The target was a bacterial Knr4/Smi1-like domain-containing protein.

Target sequence: MDDLIIAAIRRRLKTKATDLGRPPRAGLIPGKTGDMASDERHLRFRLPPLLRRIYADIGNGGFGPGYGLIGLTNGVPDDTGKTAVEIYEMLRSASELAWPDGLLPICHWGCAIYSCVDCLDPDFRMRIFDPNGHDGDDWTDAFFEESLSFEDWITSWASGVNLWDAMYGDDGHIARIMSARRARH

Starting binder sequence: PSNLTDEQKDDIGFGFLFYVRAQGETLESMRKSEHAREFIIRYLNEAGIDSKQKDDALIFLQDLLKQ

Co-folded model of the target and the binder:
């Protein structure tokens, strides 16, 4: 399965490397195993095996959904100039967010909307952080569960699914959750 | 030994990944489904896979889902 998914991503890169923005001018630079091991030690959790392979075999960020996967150390930062490790540490330091342990931001959609992988979940489930509809003191309503594992999330993108439209389009998953929450209140 | 080339495995596999999502399923749901075999056979029929290759393609995709 992982070999097929890696090949599917490589095939997708031949058409368009990211949904948004521009690909890195230097091309895709694979992550080094030593750097990733050091990042995992610093974070105190391991990356999902498939995600680790994607960084090592294809590139340390700069391709994929949205503005592309956010690189780890020595990788391609997001549009704010930060690596995934730096963004995670920043979000963890904001005590009001109560940012979940092991929830690694890996894709920025703009406006501080992040797709995140739960590295402590046995299925590596995806979650969305969207602060733009947040109101009040309790930040739990800025977190949205996805029905997708990381494997299904990246496979969907490699297969040509528009993940943004699936989340926020007219019948989008996140749009329905937000509508259902408003209808309860 | 399989009668599928590496290129044929890639093409069959890529089509399957697309078909799973186009049917509203996930790899997770397919791994848990009691009807995964029937689902794969339907894909192979709709993809027009050569009748001589269908058994090998079915085994290939079943093995992929176990990974």
């Amino acid at each position: 399965m992982d070999d097929l998914i890696i090949a599917a991503i490589r095939r997708r890169l031949k058409t368009k490397a990211t949904d948004l923005g521009r690909p890195p001018r230097a091309g895709l630079i694979p992550g080094k195993t030593g750097d990733m091991a050091s990042d995992e030690r610093h974070l105190r959790f391991r990356l999902p095996p498939l995600l680790r392979r994607i960084y090592a075999d294809i590139g340390n960020g700069g391709f994929g959904p949205g503005y592309g996967l956010i690189g780890l150390t020595n990788g391609v930062p997001d549009d704010t100039g930060k690596t995934a490790v730096e963004i995670y540490e920043m979000l963890r330091s904001a005590s009001e967010l109560a940012w979940p342990d092991g929830l690694l931001p890996i894709c920025h959609w703009g406006c501080a909307i992040y797709s995140c992988v739960d590295c402590l979940d046995p299925d590596f489930r995806m979650r969305i952080f969207d602060p733009n509809g947040h109101d009040g003191d309790d930040w739990t309503d800025a977190f949205f569960e996805e029905s997708l594992s990381f494997e299904d999330w990246i496979t969907s993108w490699a297969s040509g699914v528009n993940l943004w439209d699936a989340m926020y389009g007219d019948d989008g998953h996140i749009a329905r959750i937000m509508s259902a929450r408003r209808a309860r209140h | 030994p399989s009668n599928l080339t590496d290129e044929q495995k890639d093409d069959i596999g890529f089509g399957f990944l697309f078909y799973v999502r186009a049917q509203g399923e996930t790899l997770e749901s397919m791994r848990k489904s009691e009807h995964a075999r029937e689902f794969i056979i339907r894909y192979l029929n709709e993809a027009g896979i050569d009748s001589k290759q269908k058994d090998d393609a079915l085994i290939f995709l079943q093995d992929l889902l176990k990974q």

All structures and binding effects described here were predicted by computation, and measurements at the bench might tell a different story.

## Design 1: R31->K and L65->M

Two conservative substitutions were made in the starting binder. R31, in helix 2, had formed a salt bridge with target E151, while L65, in helix 4, had only grazed target M1.

The pair was predicted to be harmful and was not kept. K31 still paired with target E151, M65 remained at the fringe of target M1, and binder L27 picked up a contact with target T155. Lysine may have been a poorer partner for the carboxylate than arginine, whose guanidinium group can engage both oxygens, but the cost could not be assigned to either substitution alone.

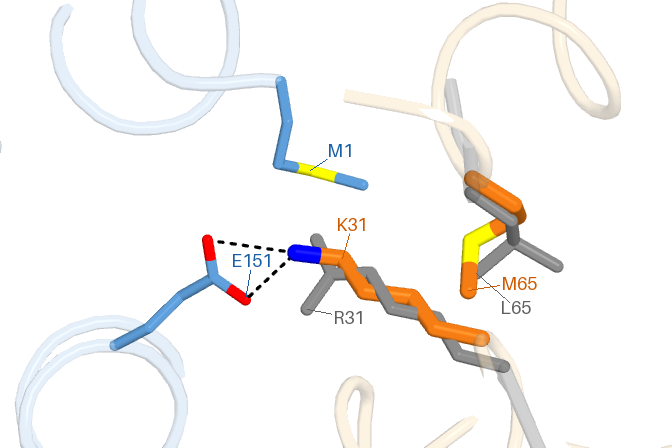
Binder R31->K and L65->M beside target M1 and E151, with old side chains in gray, new ones in orange and target residues in blue. These views use one predicted model apiece and draw its polar contacts as dashes; the text follows the consensus of the predictions, so the two can differ.

## Design 2: F14->M and R31->K

R31->K, at the salt bridge with target E151, was now combined with F14->M in helix 1. The ring of binder F14 had rested against target L4, A7, A8 and R11.

Compared with the starting design, this combination was predicted to be harmful. M14 reached target A7, A8 and R11 but lost L4, and K31 kept its salt bridge. Contacts also appeared between binder L17 and target M1, binder F18 and target S159, and binder L64 and target L4. A flexible methionine may have filled the patch less well than the ring, although the lysine shared with design 1 could also have been responsible. Neither substitution was retained.

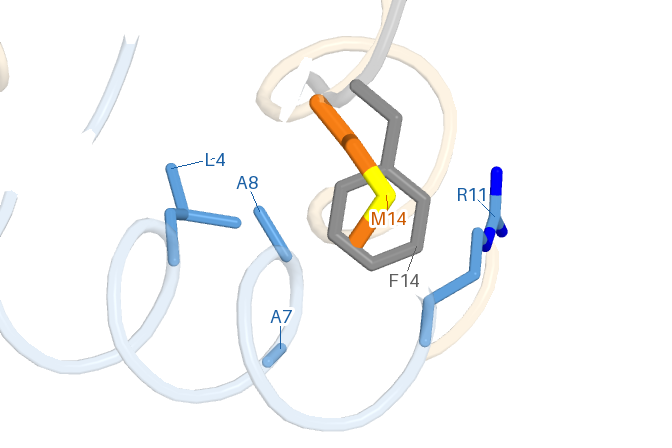
Binder F14->M with target L4, A7, A8 and R11.

## Design 3: R31->E

A single substitution reversed the charge at binder position 31, where arginine had paired with target E151.

The prediction was that this would be very harmful. The binder could no longer be placed on the target with confidence, so there were no new contacts to read. Most likely, an attraction to target E151 had become a repulsion between carboxylates, in a region already made acidic by target D152. The starting design remained the best design so far.

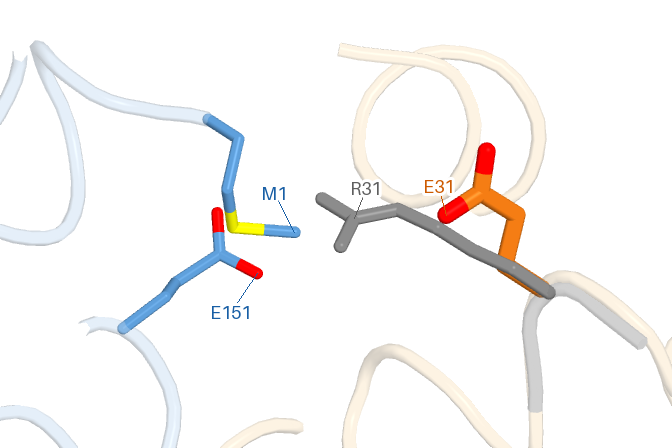
Binder R31->E, overlaid on the earlier design's pose, near target M1 and E151.

## Design 4: L27->R and R31->F

Both substitutions fell in helix 2. Binder L27 had nestled against target M1, E151 and D152, with a backbone hydrogen bond to D152, and binder R31 had supplied the positive charge opposite target E151.

Together they were predicted to be severely harmful, and they were discarded. No reliable complex emerged. Phenylalanine could not form the salt bridge, and arginine put a long, charged side chain where a compact nonpolar one had fitted. Either change might have been enough to unseat the helix.

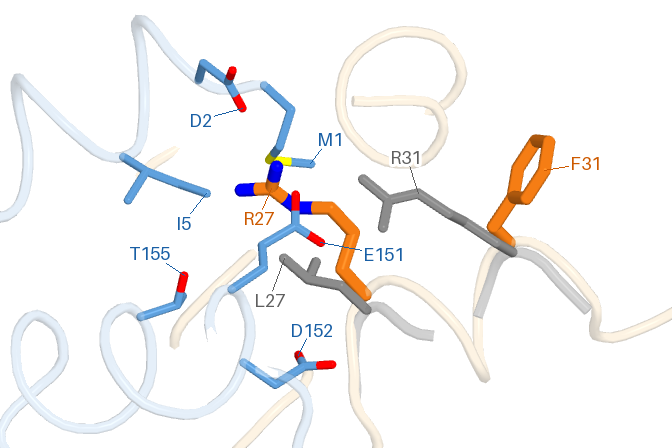
Binder L27->R and R31->F, superimposed on the earlier design's pose, with target M1, D2, I5, E151, D152 and T155.

## Design 5: F18->Q and L65->V

These substitutions lay at the margins of the interface. F18, in binder helix 1, had brushed target S159, and L65, in helix 4, had been just within reach of target M1.

The result was predicted to be much more harmful than such light contacts suggested: the design fell far below the start, and its binding position was uncertain. The contacts did not explain this. Valine suits a helix less well than leucine, and either original residue might have supported the binder's own fold, but these were only possibilities. The pair was dropped.

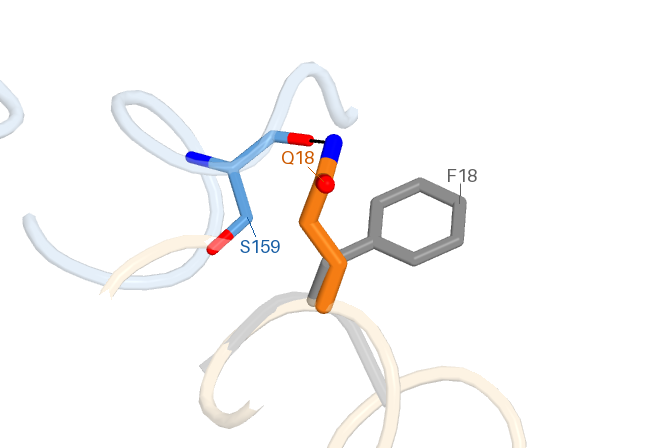
Binder F18->Q next to target S159.

## Design 6: E34->K and Q67->E

Binder E34 sat in a loop and had no persistent contact with the target. Q67, the binder's last residue, had leaned on target M1 and hydrogen-bonded to its backbone.

This pair was predicted to be harmless, performing about as well as the starting design without displacing it. K34 also made no lasting contact, and E67 preserved both the packing and the backbone hydrogen bond with target M1. The charge changes were probably tolerated because the interactions with the target stayed as they were.

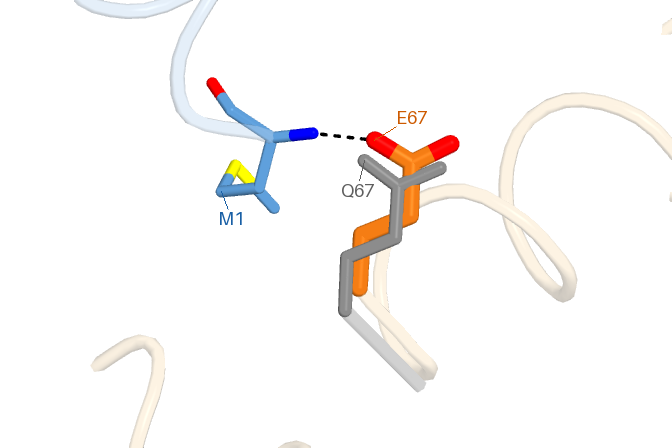
Binder Q67->E next to target M1.

## Design 7: L27->A and R31->K

L27->A trimmed the binder side chain that had lain against target M1, E151 and D152. It came with R31->K at the salt bridge to target E151.

A strongly harmful effect was predicted, and the starting design stayed in place. The variant had no dependable bound arrangement. Since K31 had been compatible with a defined complex in designs 1 and 2, the further loss pointed toward alanine, whose methyl group probably left much of the leucine's space empty.

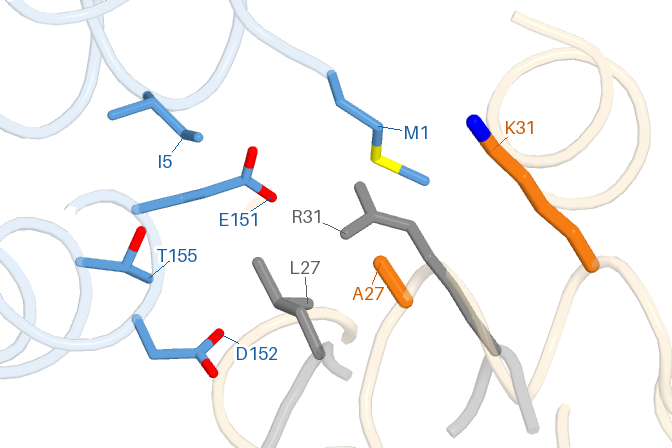
Binder L27->A and R31->K with target M1, I5, E151, D152 and T155.

## Design 8: T26->K and L65->I

T26, in the binder loop leading into helix 2, had rested on target D152. L65 had made only glancing contact with target M1.

These substitutions were predicted to be highly harmful and were not carried forward. The binder's placement became unreliable, even though a lysine near target D152 might have seemed a good electrostatic match. Threonine just ahead of a helix can stabilize its first turn, so that support may have been lost. Alternatively, a beta-branched residue at binder position 65, also present in design 5, may have disturbed helix 4.

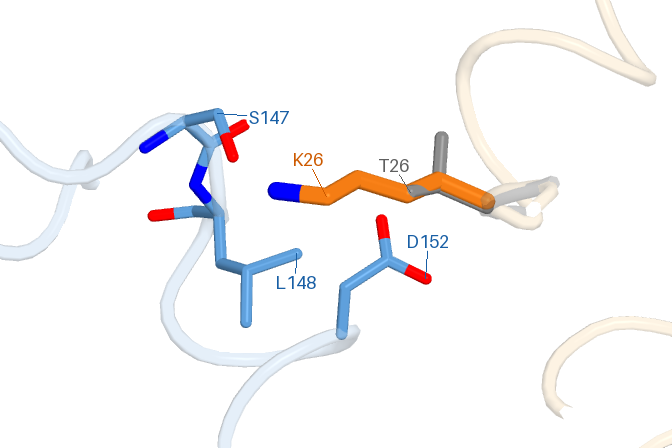
Binder T26->K, overlaid on the earlier design's pose, with target S147, L148 and D152.

## Design 9: F14->W and L27->Y

Two central binder side chains were enlarged. F14 had covered target L4, A7, A8 and R11, and L27 had fitted against target M1, E151 and D152.

The enlargement was predicted to be very harmful relative to the start, and it was rejected. No trustworthy complex was obtained. Both original residues already lay close against the target, so larger rings plausibly caused crowding, though their separate effects were not resolved.

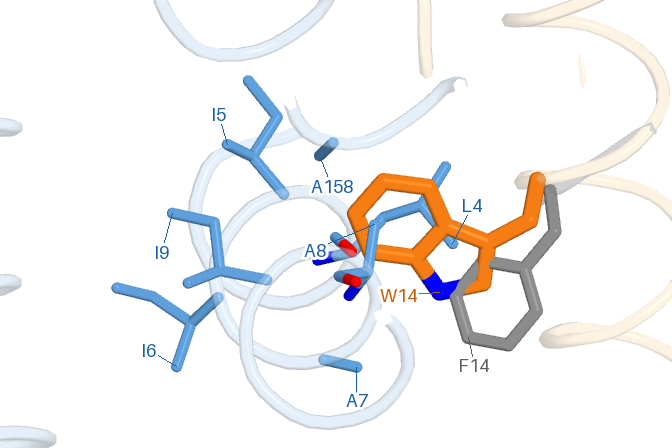
Binder F14->W, placed on the earlier design's pose, with target residues including L4, I5, A7, A8 and A158.

## Design 10: L27->V and R31->K

Valine replaced the binder leucine that had contacted target M1, E151 and D152, and lysine again replaced the arginine opposite target E151.

This too was predicted to be severely harmful, leaving the binding geometry unresolved and the best design so far unchanged. Valine kept the nonpolar character of position 27 but was shorter and branched closer to the backbone. Read alongside design 7, the result suggested that leucine's reach and shape mattered, with the caveat that both designs also carried K31.

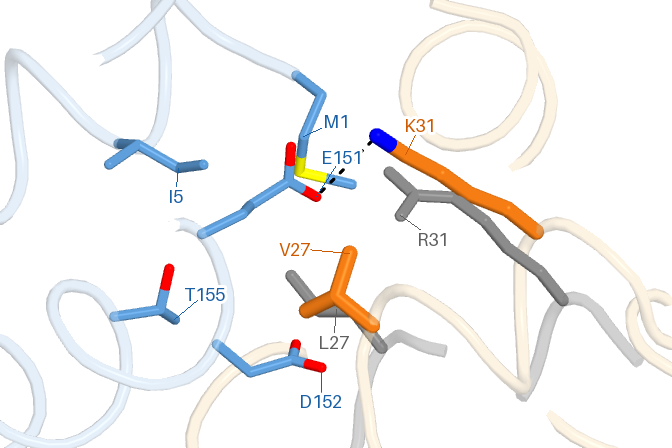
Binder L27->V and R31->K with target M1, I5, E151, D152 and T155.

## Design 11: F18->E and R31->Y

F18->E put an acid where the binder had lightly touched target S159. R31->Y put a neutral aromatic residue in place of the salt-bridge partner of target E151.

In the prediction, the combination was strongly harmful, and it was set aside. The binder found no well-supported position on the target. Loss of the positive charge at position 31 was a likely cause, consistent with designs 3 and 4, but this design alone could not show what E18 contributed.

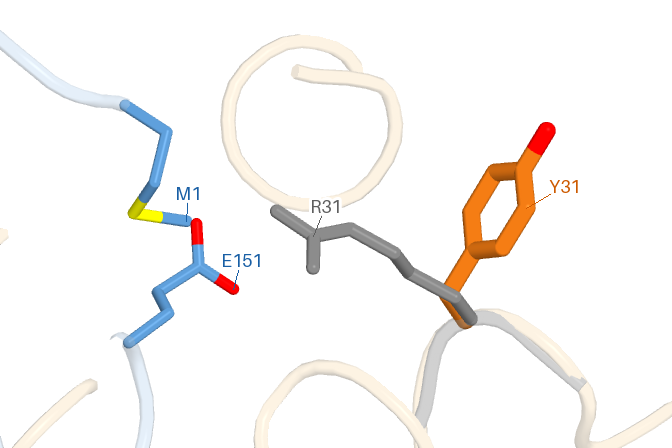
Binder R31->Y, superimposed on the earlier design's pose, near target M1 and E151.

## Design 12: G13->E and F14->W

Adjacent residues in binder helix 1 were changed. G13 had scarcely reached target L4, whereas F14 had lain across target L4, A7, A8 and R11.

The two were predicted to be very harmful, and neither was kept. As in design 9, the other variant containing W14, the complex could not be modelled reliably. That recurrence suggested tryptophan was too bulky for the site, although a charged side chain at binder position 13, close to nonpolar target L4, could also have interfered.

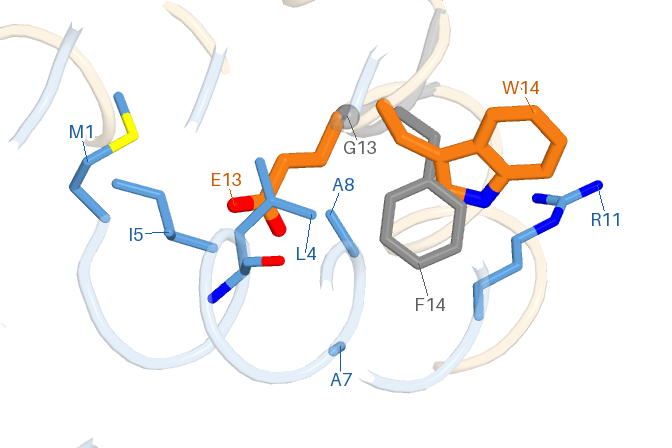
Binder G13->E and F14->W, overlaid on the earlier design's pose, with target M1, L4, I5, A7, A8 and R11.

## Design 13: L27->H

Only binder L27 was changed, at its site against target M1, E151 and D152.

Histidine was predicted to be highly harmful, so the starting design again remained the best design so far. No convincing bound structure was found, and here the loss could be assigned to position 27 alone. A flat, polar ring probably could not reproduce the fit of leucine against the target's methionine and the carbon portions of its acidic side chains.

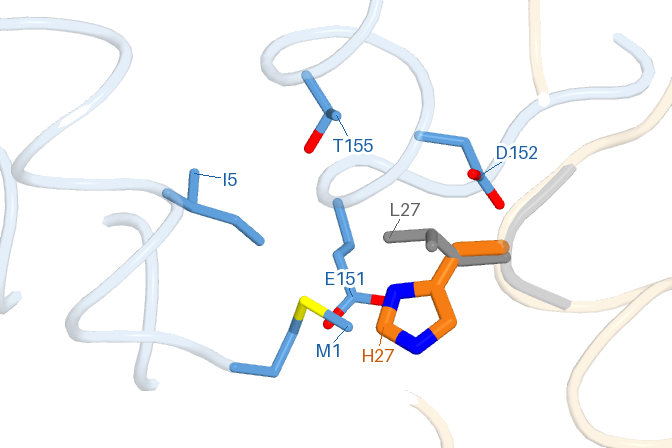
Binder L27->H, placed on the earlier design's pose, with target M1, I5, E151, D152 and T155.

## Design 14: D10->E and F18->E

Two glutamates were introduced in binder helix 1. D10 had made marginal contact with target L4, as had F18 with target S159.

The pair was predicted to be helpful, and this became the best design so far. E18 formed a salt bridge with target R11, while E10 only skimmed target L4 and A7. Exchanging a little-used aromatic ring for a complementary charge was a plausible source of the gain. Glutamate also favors helices more than aspartate does, so E10 may have contributed. Both were carried forward.

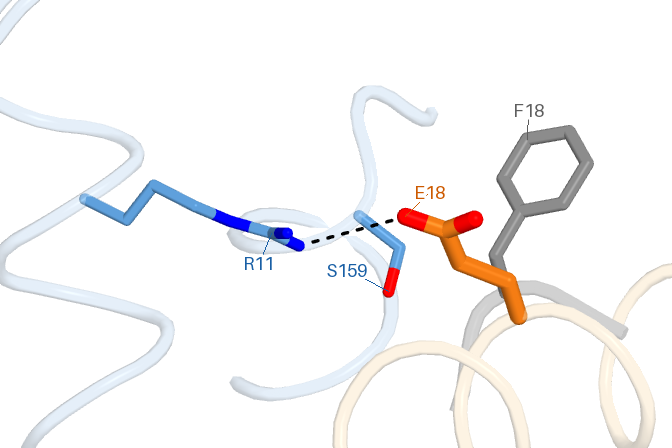
Binder F18->E with target R11 and S159.

## Design 15: F14->I

With E10 and E18 in place, isoleucine replaced the binder phenylalanine that had covered target L4, A7, A8 and R11.

This substitution was predicted to be very helpful compared with design 14, and it was adopted in the best design so far. I14 touched the same target residues, but the charges around it rearranged. Binder E10 now lay against target R11, and both E10 and binder D11 formed salt bridges with that arginine, while E18 gave up its own. A compact, branched side chain may have suited the small target alanines and allowed better charge pairing, in a way that flexible methionine or bulky tryptophan would not. Those two had only been tried with other substitutions and in the starting sequence.

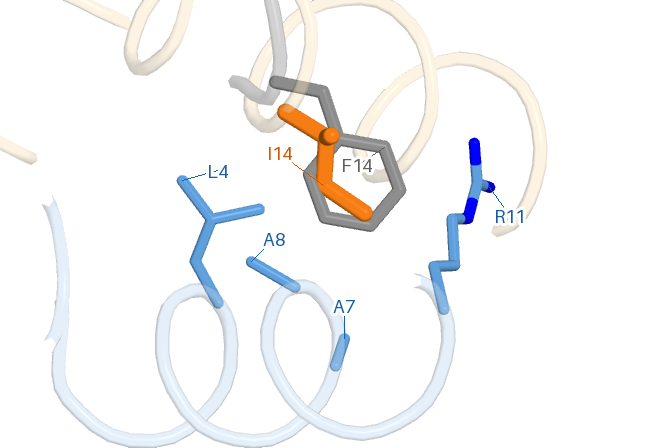
Binder F14->I with target L4, A7, A8 and R11.

## Design 16: Q23->N

Q23, toward the end of binder helix 1, had made no consistent contact with the target. Asparagine shortened it by one carbon and kept the amide.

The change was predicted to be harmless, with about the same standing as design 15, which remained the best design so far. N23 likewise had no regular partner, which probably explained the neutral result. A contact between binder R21 and target S159 appeared without evident benefit.

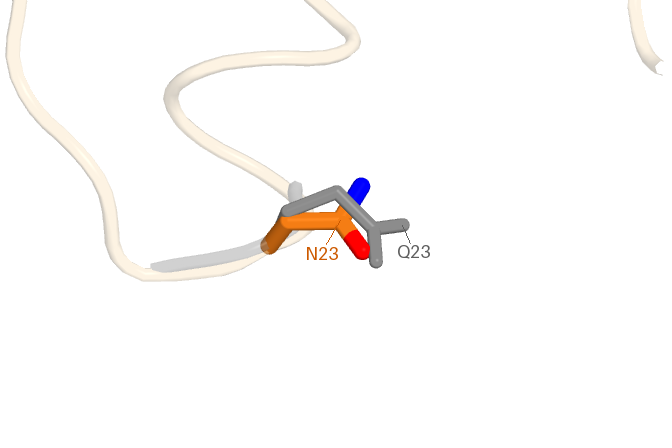
Binder Q23->N, with no target residue near enough to be shown.

## Design 17: R21->F and T26->Y

Two aromatic residues were introduced into design 15. R21, in binder helix 1, had rested against target S156, and T26, in the following loop, against target D152.

A helpful effect was predicted, and both substitutions entered the best design so far. F21 spread across target T155, S156, S159 and V161. Y26 kept the contact with target D152 and extended to L148, and binder L27 gained target T155. The rings probably helped by burying more surface, including the nonpolar target residues V161 and L148, but their individual shares were unknown.

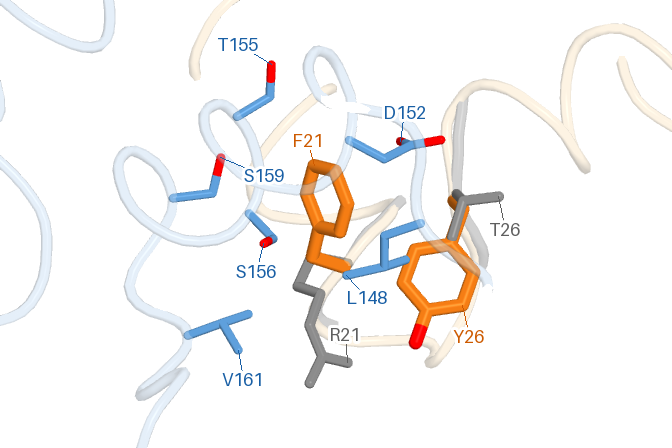
Binder R21->F and T26->Y with target L148, D152, T155, S156, S159 and V161.

## Design 18: E18->A

In design 17, binder E18 lay against target S159 and was no longer paired with target R11. Alanine removed its charge and most of its length.

The truncation was predicted to be severely harmful and was not kept. The binder's position on the target became uncertain, a larger effect than the contact with S159 could readily explain. E18 may have provided longer-range attraction to target R11 or helped orient helix 1.

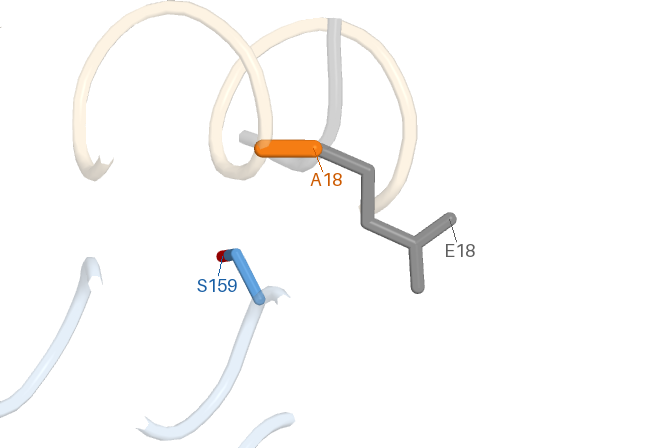
Binder E18->A, overlaid on the earlier design's pose, next to target S159.

## Overall best design

Design 17 ranked highest, with predicted binding far better than that of the start. It carried D10->E, F14->I, F18->E, R21->F and T26->Y, and its interface was modelled with confidence.

Final binder sequence: PSNLTDEQKEDIGIGFLEYVFAQGEYLESMRKSEHAREFIIRYLNEAGIDSKQKDDALIFLQDLLKQ

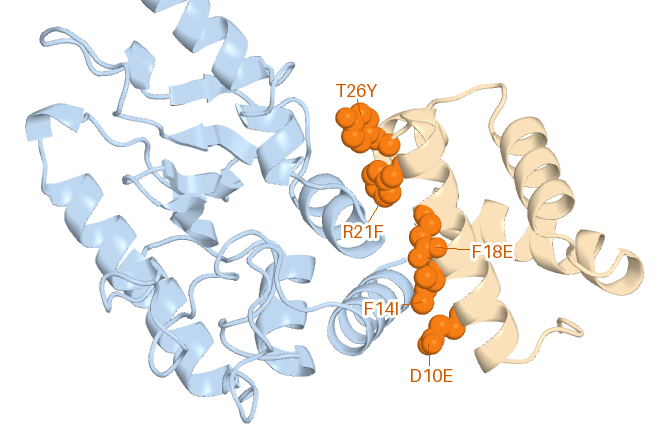
The whole final complex, with the target in pale blue, the binder in pale orange and side chains that differ from the start as orange spheres.

## What the predictions favored

Along binder helix 1, the predictions favored nonpolar packing bordered by acids. Isoleucine was preferred at position 14, against target A7, A8 and R11, while binder E10 and D11 paired with target R11. Binder L17, never varied, lay on target L4 and T155. Glutamate was strongly preferred to alanine at position 18. Farther along, the aromatic pair F21 and Y26 was favored over the target surface running from L148 to V161.

In helix 2, the predictions favored leucine at position 27, against target M1, E151 and T155, and arginine at position 31, opposite target E151. Every design that altered either one fared worse. Binder L27 and E28 made backbone hydrogen bonds to target D152. E28 also paired with target R125 while lying near the like charges of target D123 and D152, a compromise that went untested. Binder L64 and Q67 covered target M1, and glutamate was tolerated at 67.

The clearest things to avoid, each isolated by a single substitution, were an acid at binder position 31, histidine at 27 and alanine at 18. Paired substitutions also argued against uncharged residues at 31, smaller or bulkier ones at 27 and tryptophan at 14, and less clearly against lysine at 31 or replacing L65.